# Fitting an antibody to an SRPBCC family protein

A phenylalanine on a helix, with charged residues nearby, marked the site studied here on an SRPBCC family protein from Evosea. The binder was an antibody Fv, with its VH and VL chains each numbered sequentially. Every structure and every effect on binding described here came from computation, not experiment.

Target sequence: MSTRVQKSAILNENIDKVWNVLRNFDFPSKIFPVIESSIIEGDSTPTTVGAIRVLKWKTGETNKQRLLELSDLSHKIIYELIESEQTAEVTAYISTIKLIRITESNQTLLTWESEFSADVKKDLINFESKSVSLNLQDLQKFFSK

Starting Fv: VH: QVQLQESGPGLVKPSETLSLTCTVSGFDVEYNSLHWVRQAPGKGLEWLGVIFRAEITYYNTPFTSRLTISVDTSKNQFSLKLSSVTAADTAVYYCAREINRVLEHWGQGTLVTVSS VL: EIVLTQSPDFQSVTPKEKVTITCRASQSVSKYLHWYQQKPDQSPKLLIKHTSELESGIPSRFSGSGSGTDFTLTINSLEAEDAATYYCQQNEGFPVTFGQGTKLEIK

The two are predicted to dock like this:
């Protein structure tokens, strides 16, 4: 049984332009219509490893996520969920977004992975899987044309 | 002004499909959490299911094989279909909008009677 | 499934008295316990959200308290218009569940 969600999509934009947006940890409110706001907490910049983003959904929910890794060389960010009422159902939740250049078409392959600790409920994994699929569709819309 | 309004036939024959529509104003159905709740005459409230982001659904256990909740984003509506109805499905049906895990806004409700 | 058990099922009360209704959850619902008022032939009306937050437009004689599994709705100085059925509801987990209801009558 997998405690991991792993999805990918092709974005119709070159990797440098995609990365210039996604390397800023507050990017979710710029891309995802379901996100009301995405604000970096405190004095950190959106590219500071250890920065905390506060996400507010249009459904009224709020959580906090910490940036664990930002690699300009690998076009990769790793972040963790650190505060949410839903995390009371799981002890660890880490996500990785990585970009790969598709050289023949000058497009971008985006991979999105989320890993849960073994105590996670199946409903949360199913919710994350569907949510990531919708987020990938929003990314494709944002980077079209 | 947030508003929700249920509509559909008030009488449904046994074994047929109950179909209801909730028309909303003041918010977009696509980016909200939308619920159906029912209440049999003289009884308590019974949660049926929810739809998130127009696609992610959870149904109450007794209804998983009979219930479909869907969204029509072009009409700003969401709907309920309950197949193979019996007299036990006679109830007032409510649509409701969730804000931060609270059913904050409710429709007026519509009575559906299942009778031959 | 999280079962919510309300007490009492029914209560006849004199105006201006204090009324207490309890809701016990079969497992912790954190703060995600809410209270609704329902009058005959009306849809439920939100009173208290997240255990103790009074909904806008609701009179201050209503209050909520509790945590985890044990929750209380309090009506200080009952008014005649408060005759209704009251439901607790949790949205900590799926399925969403309601208590069985508490009917208040004036007399």
């Amino acid at each position: 049984m997998s405690t991991r969600v792993q999805k990918s999509a092709i974005l119709n934009e070159n990797i440098d332009k995609v990365w210039n947006v996604l390397r800023n940890f507050d990017f979710p409110s710029k891309i995802f219509p379901v996100i009301e706001s995405s604000i970096i907490e405190g004095d950190s910049t959106p590219t500071t490893v250890g920065a905390i983003r506060v996400l507010k959904w249009k459904t009224g929910e709020t959580n906090k996520q910490r940036l664990l890794e930002l690699s300009d060389l690998s076009h990769k960010i790793i972040y963790e969920l650190i505060e949410s009422e839903q995390t009371a159902e799981v002890t660890a939740y880490i996500s990785t977004i990585k970009l790969i250049r598709i050289t023949e078409s000058n497009q971008t392959l985006l991979t999105w992975e989320s890993e849960f600790s073994a105590d996670v409920k199946k409903d949360l994994i199913n919710f994350e899987s569907k949510s990531v699929s919708l987020n990938l569709q929003d990314l494709q819309k944002f980077f079209s044309k | 002004q947030v508003q929700l309004q249920e509509s559909g036939p008030g009488l449904v024959k046994p074994s047929e499909t109950l179909s209801l529509t909730c028309t909303v104003s003041g918010f977009d159905v696509e980016y909200n959490s939308l619920h159906w709740v029912r209440q049999a005459p003289g009884k308590g409230l019974e949660w049926l299911g929810v739809i998130f982001r127009a696609e992610i659904t959870y149904y109450n256990t007794p209804f998983t094989s009979r219930l479909t909740i869907s969204v029509d984003t072009s009409k700003n509506q969401f709907s309920l279909k309950l197949s193979s109805v019996t007299a036990a499905d006679t109830a007032v049906y409510y649509c409701a909008r969730e804000i931060n895990r609270v059913l904050e806004h409710w429709g007026q409700g519509t009575l559906v009677t299942v009778s031959s | 499934e999280i079962v919510l058990t309300q007490s009492p099922d029914f209560q006849s009360v004199t105006p201006k008295e204090k009324v207490t209704i309890t809701c016990r959850a079969s497992q912790s619902v954190s703060k995600y316990l809410h209270w609704y008022q329902q009058k005959p032939d009306q849809s439920p009306k939100l009173l208290i959200k997240h255990t103790s937050e009074l909904e806008s437009g609701i009179p201050s004689r209503f209050s909520g308290s509790g945590s985890g599994t044990d929750f209380t709705l309090t009506i200080n100085s009952l008014e005649a218009e408060d005759a209704a059925t009251y439901y607790c509801q949790q949205n900590e987990g799926f399925p969403v569940t309601f208590g069985q209801g508490t009917k208040l009558e004036i007399k």

At the start, VH Phe52, Ile56 and Tyr58 gathered around that phenylalanine, target Phe127. VH Arg53 paired with target Asp138, while the third VH loop lay along target Thr59 to Glu61. Each trial was built on, and compared with, the best design so far, called the parent sequence.

1. Swapping VH Ser33 to Asp gave a far poorer predicted binder. The serine had only grazed target Thr59, and the variant could not be placed reliably on the target. A larger, charged group may have been hard to accommodate there.

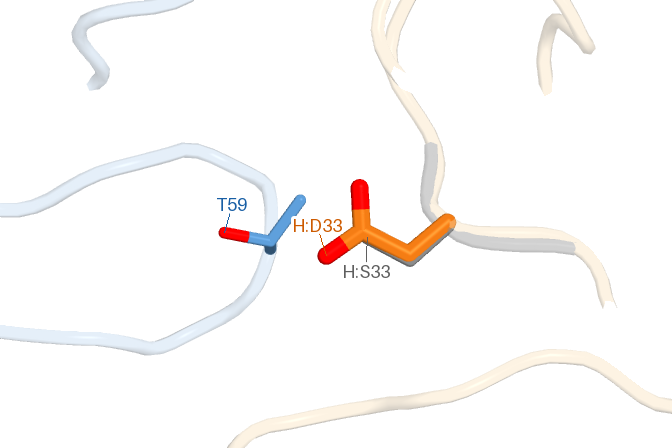
VH Ser33 to Asp beside target Thr59, overlaid on the earlier design's pose, with the old side chain gray, the new one orange and the target blue. Here and below, any dashes link polar atoms that lie close in one sampled model; the description keeps to bonds found in a majority of the models.

2. VL Gly93 to Glu was predicted to strengthen binding. Glycine had made no steady contact, whereas glutamate formed a salt bridge with target Lys121, the likely source of the gain. The hydrogen bond from VH Tyr58 also moved from the backbone of target Asp123 to its side chain. This variant became the parent sequence.

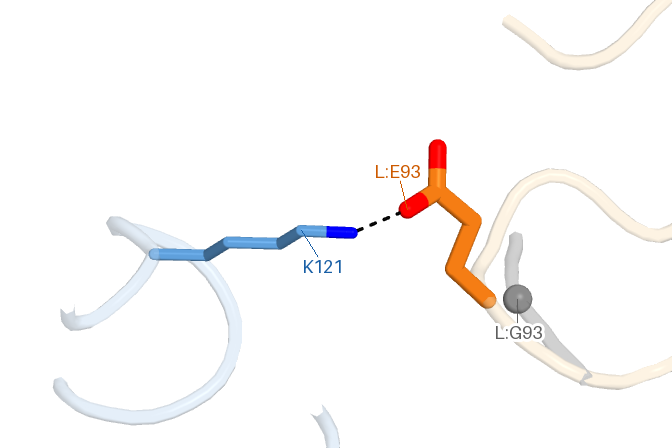
VL Gly93 to Glu, with target Lys121.

3. With VH Tyr58 to His and VH Asn100 to Phe, the design ranked far lower. The tyrosine had hydrogen-bonded to target Asp123, and the asparagine had rested against target Gly60 while making a backbone-to-backbone hydrogen bond with Thr59. No dependable arrangement emerged for the variant, and neither swap could be blamed individually.

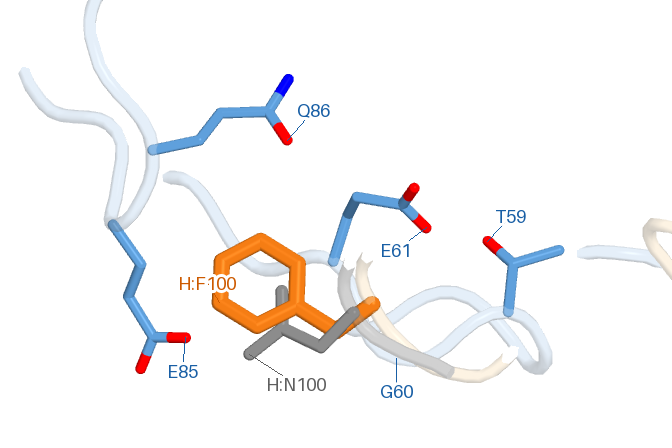
VH Asn100 to Phe, with target Thr59, Gly60, Glu61, Glu85 and Gln86.

4. Pairing VH Arg53 to Phe with VH Asn100 to Arg brought a large predicted loss. VH Arg53 had lain against target Val34 and Leu134, hydrogen-bonded to Asn135 and formed a salt bridge with Asp138. Phenylalanine could supply neither polar interaction, a plausible cost, although the variant's placement was uncertain and the second swap may have contributed.

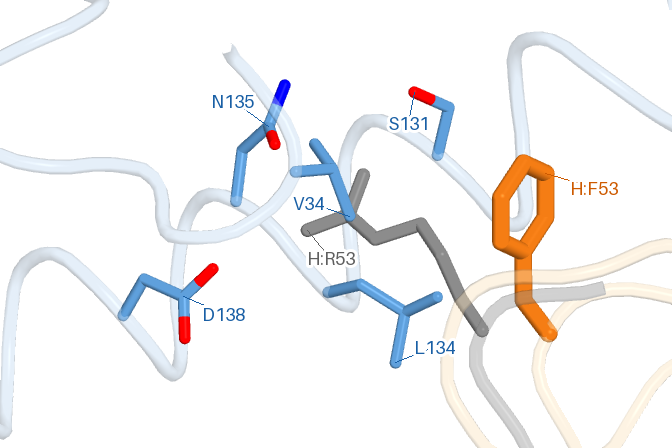
VH Arg53 to Phe, with target Val34, Leu134, Asn135 and Asp138.

5. VH Glu55 to Ile together with VL Glu93 to His was predicted to weaken binding greatly. VH Glu55 had touched target Leu134, and VL Glu93 had paired with target Lys121. Giving up that salt bridge probably hurt, but with two swaps and no trustworthy model of the complex, the cause stayed open.

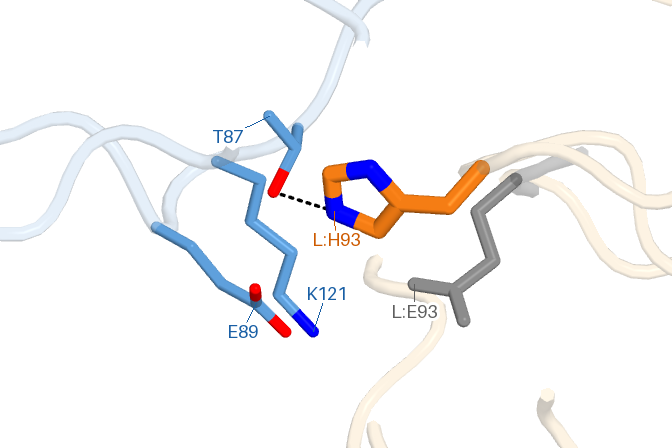
VL Glu93 to His, with target Thr87, Glu89 and Lys121.

6. A variant carrying VH Arg53 to Tyr and VH Arg101 to Lys was predicted to bind far worse. Its position on the target was unresolved. An aromatic ring again replaced the charge facing target Asp138, and lysine, though still positive, may not have reproduced the hydrogen bonds from VH Arg101 to the backbone of target Glu85 and Gln86.

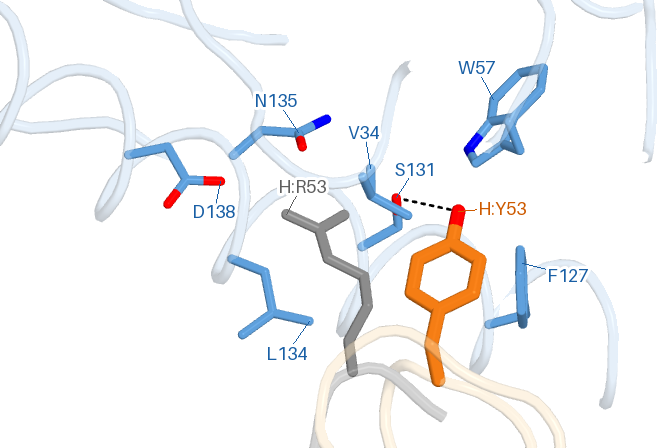
VH Arg53 to Tyr, with target residues including Val34, Leu134, Asn135 and Asp138.

7. VL Glu92 to Tyr ranked lower than the parent sequence. The glutamate had no steady partner, and the tyrosine merely brushed target Thr87 and Glu89. VL Tyr32 gained a hydrogen bond to the backbone of target Gln86, but VH Tyr58 lost its bond to target Asp123, apparently an unfavorable trade overall.

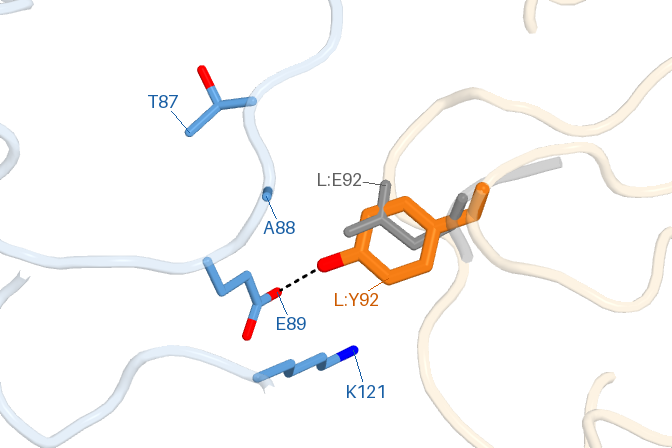
VL Glu92 to Tyr, with target Thr87, Ala88, Glu89 and Lys121.

8. Changing VH Ser33 to Leu and VH Arg101 to Gly made a much poorer predicted binder. Leucine pressed against target Thr59, but glycine kept none of the arginine's contacts with target Glu85 and Gln86. The Fv shifted, and VH Glu55 left target Leu134. The missing arginine, the added bulk at VH position 33, or both could have been responsible.

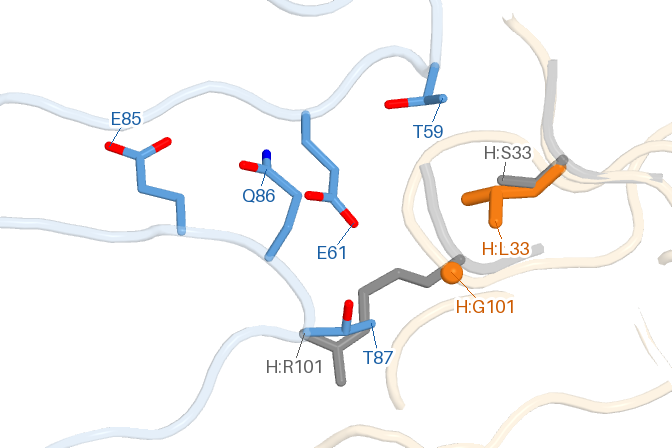
VH Arg101 to Gly and VH Ser33 to Leu, with target Thr59, Glu61, Glu85, Gln86 and Thr87.

9. VH Tyr58 to Phe plus VH Ile99 to Leu produced a predicted gain. Without its hydroxyl, the ring gave up the hydrogen bond to target Asp123 and settled against Phe127. The leucine, like the isoleucine before it, only skimmed the target around Thr59, and VH Glu55 lost contact with target Leu134. Aromatic packing seemed the likelier explanation, though neither swap was tested alone. Both were carried forward.

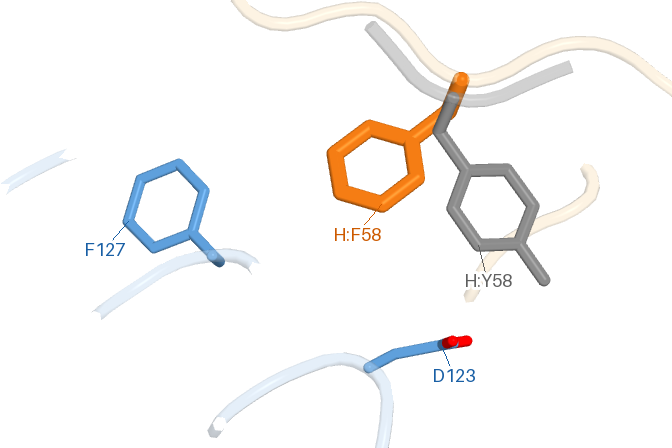
VH Tyr58 to Phe, with target Asp123 and Phe127.

10. The single swap VH Asn100 to Lys ranked far lower. Lysine kept the backbone hydrogen bond with target Thr59 and the contact with Gly60, and even added a salt bridge to Glu85. These contacts did not explain the loss.

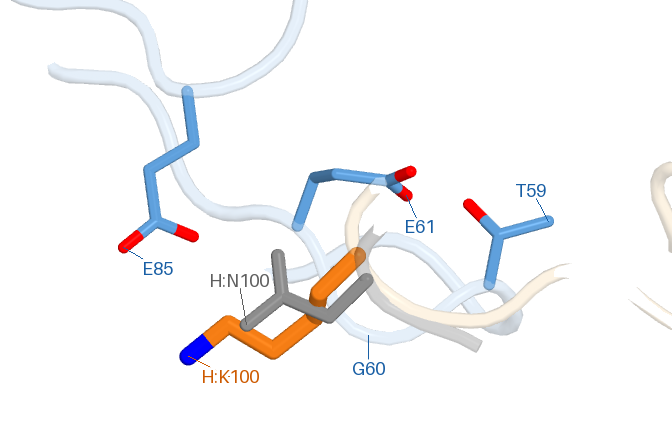
VH Asn100 to Lys, with target Thr59, Gly60, Glu61 and Glu85.

11. Combining VH Asn100 to Lys with VL Pro95 to Val yielded a better predicted binder. The lysine again reached target Gly60 and Glu85, but now also lay against Glu61, which replaced Thr59 as its backbone's hydrogen-bond partner. The valine lightly touched target Asp123, where proline had made no steady contact. Elsewhere, VL Glu92 gained a salt bridge to target Lys121, VH Asn32 met target Thr59 and VH Glu55 returned to target Leu134, while VH Phe52 lost contact with target Val34, Trp57 and Thr59. Only the valine distinguished this variant from the previous one, so removing the rigid proline may have let the interface resettle around the lysine. Both swaps entered the parent sequence.

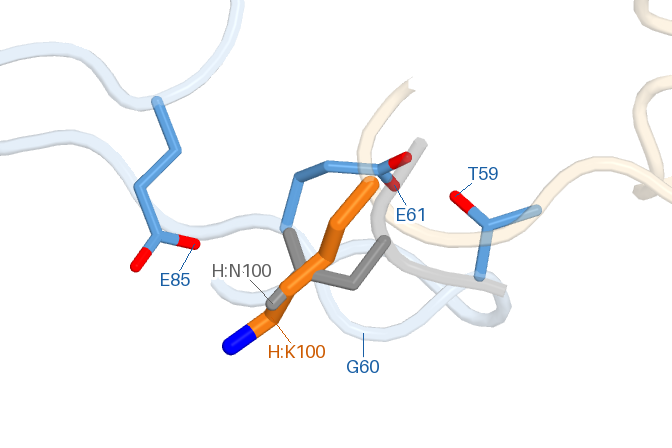
VH Asn100 to Lys in this trial, with target Thr59, Gly60, Glu61 and Glu85.

12. With VH Glu55 to Ile and VH Thr57 to Glu, the Fv was predicted to bind worse. Isoleucine contacted target Leu134 as glutamate had, and VH position 57 had no steady partner before or after. The salt bridge between VL Glu92 and target Lys121 disappeared, suggesting an indirect cost.

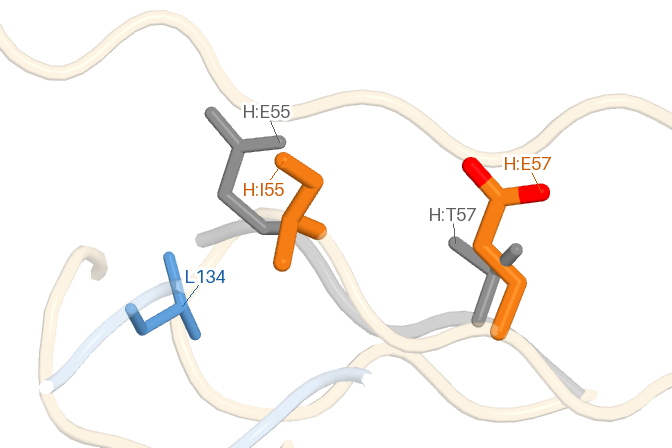
VH Glu55 to Ile and VH Thr57 to Glu, with target Leu134.

13. VL Glu53 to Thr left predicted binding essentially unchanged. Neither residue engaged the target steadily, which probably explained the indifference. The parent sequence stayed as it was.

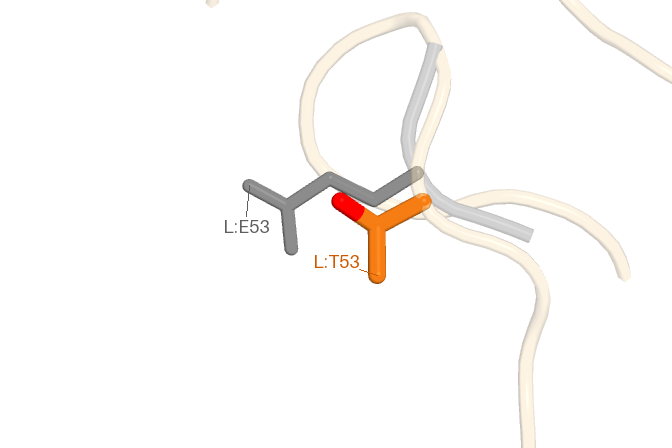
VL Glu53 to Thr, with no target residue near enough to draw.

14. VH Asn32 to Asp alongside VL Phe94 to Gln resulted in a predicted loss. The phenylalanine had nestled against target Asp123, Leu124 and Phe127, while glutamine only just reached Phe127. The aspartate loosened the contact with target Thr59. VH Lys100 also lost its hold on target Glu61 and Glu85, although VH Phe52 regained the contacts shed in trial 11. Lost aromatic packing was a plausible cause, but the swaps were not separated.

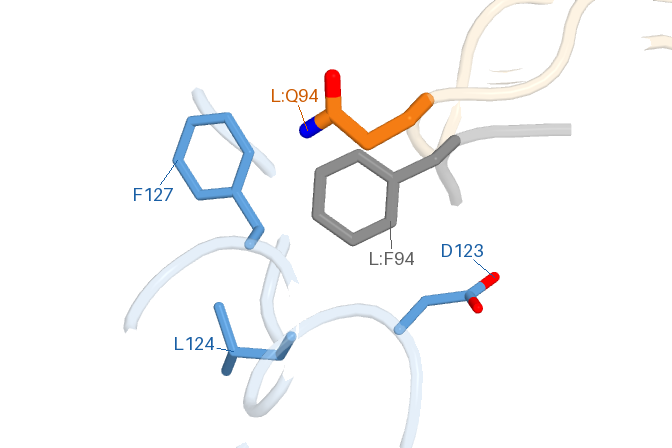
VL Phe94 to Gln, with target Asp123, Leu124 and Phe127.

The best design came from trial 11 and ranked far higher than the start, with a confidently predicted interface. It carried VH Tyr58 to Phe, Ile99 to Leu and Asn100 to Lys, plus VL Gly93 to Glu and Pro95 to Val.

Final Fv: VH: QVQLQESGPGLVKPSETLSLTCTVSGFDVEYNSLHWVRQAPGKGLEWLGVIFRAEITFYNTPFTSRLTISVDTSKNQFSLKLSSVTAADTAVYYCARELKRVLEHWGQGTLVTVSS VL: EIVLTQSPDFQSVTPKEKVTITCRASQSVSKYLHWYQQKPDQSPKLLIKHTSELESGIPSRFSGSGSGTDFTLTINSLEAEDAATYYCQQNEEFVVTFGQGTKLEIK

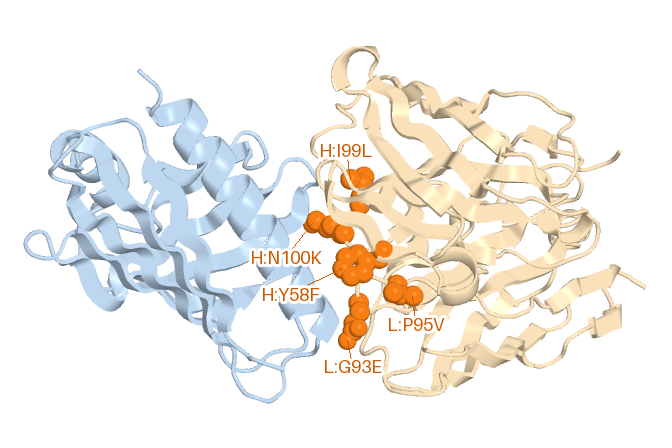
The whole final complex, with the target pale blue, the binder pale orange and side chains that differ from the start as orange spheres.

For this target, the predictions favored a nonpolar cluster around Phe127, supplied by VH Phe52, Ile56 and Phe58 and VL Phe94. Around it they favored complementary charges: VH Arg53 for target Asp138, and glutamates at VL positions 92 and 93 for target Lys121, with VL Glu92 holding the final salt bridge. VH Arg101 suited the backbone of target Gln86, while VH Lys100, facing target Glu85, was favored only alongside VL Val95.

The predictions argued against aspartate at VH position 33, tyrosine at VL position 92 and lysine alone at VH position 100. Less directly, through paired swaps, they also disfavored replacing VH Arg53 or Arg101, or trading the ring of VL Phe94 for a polar side chain.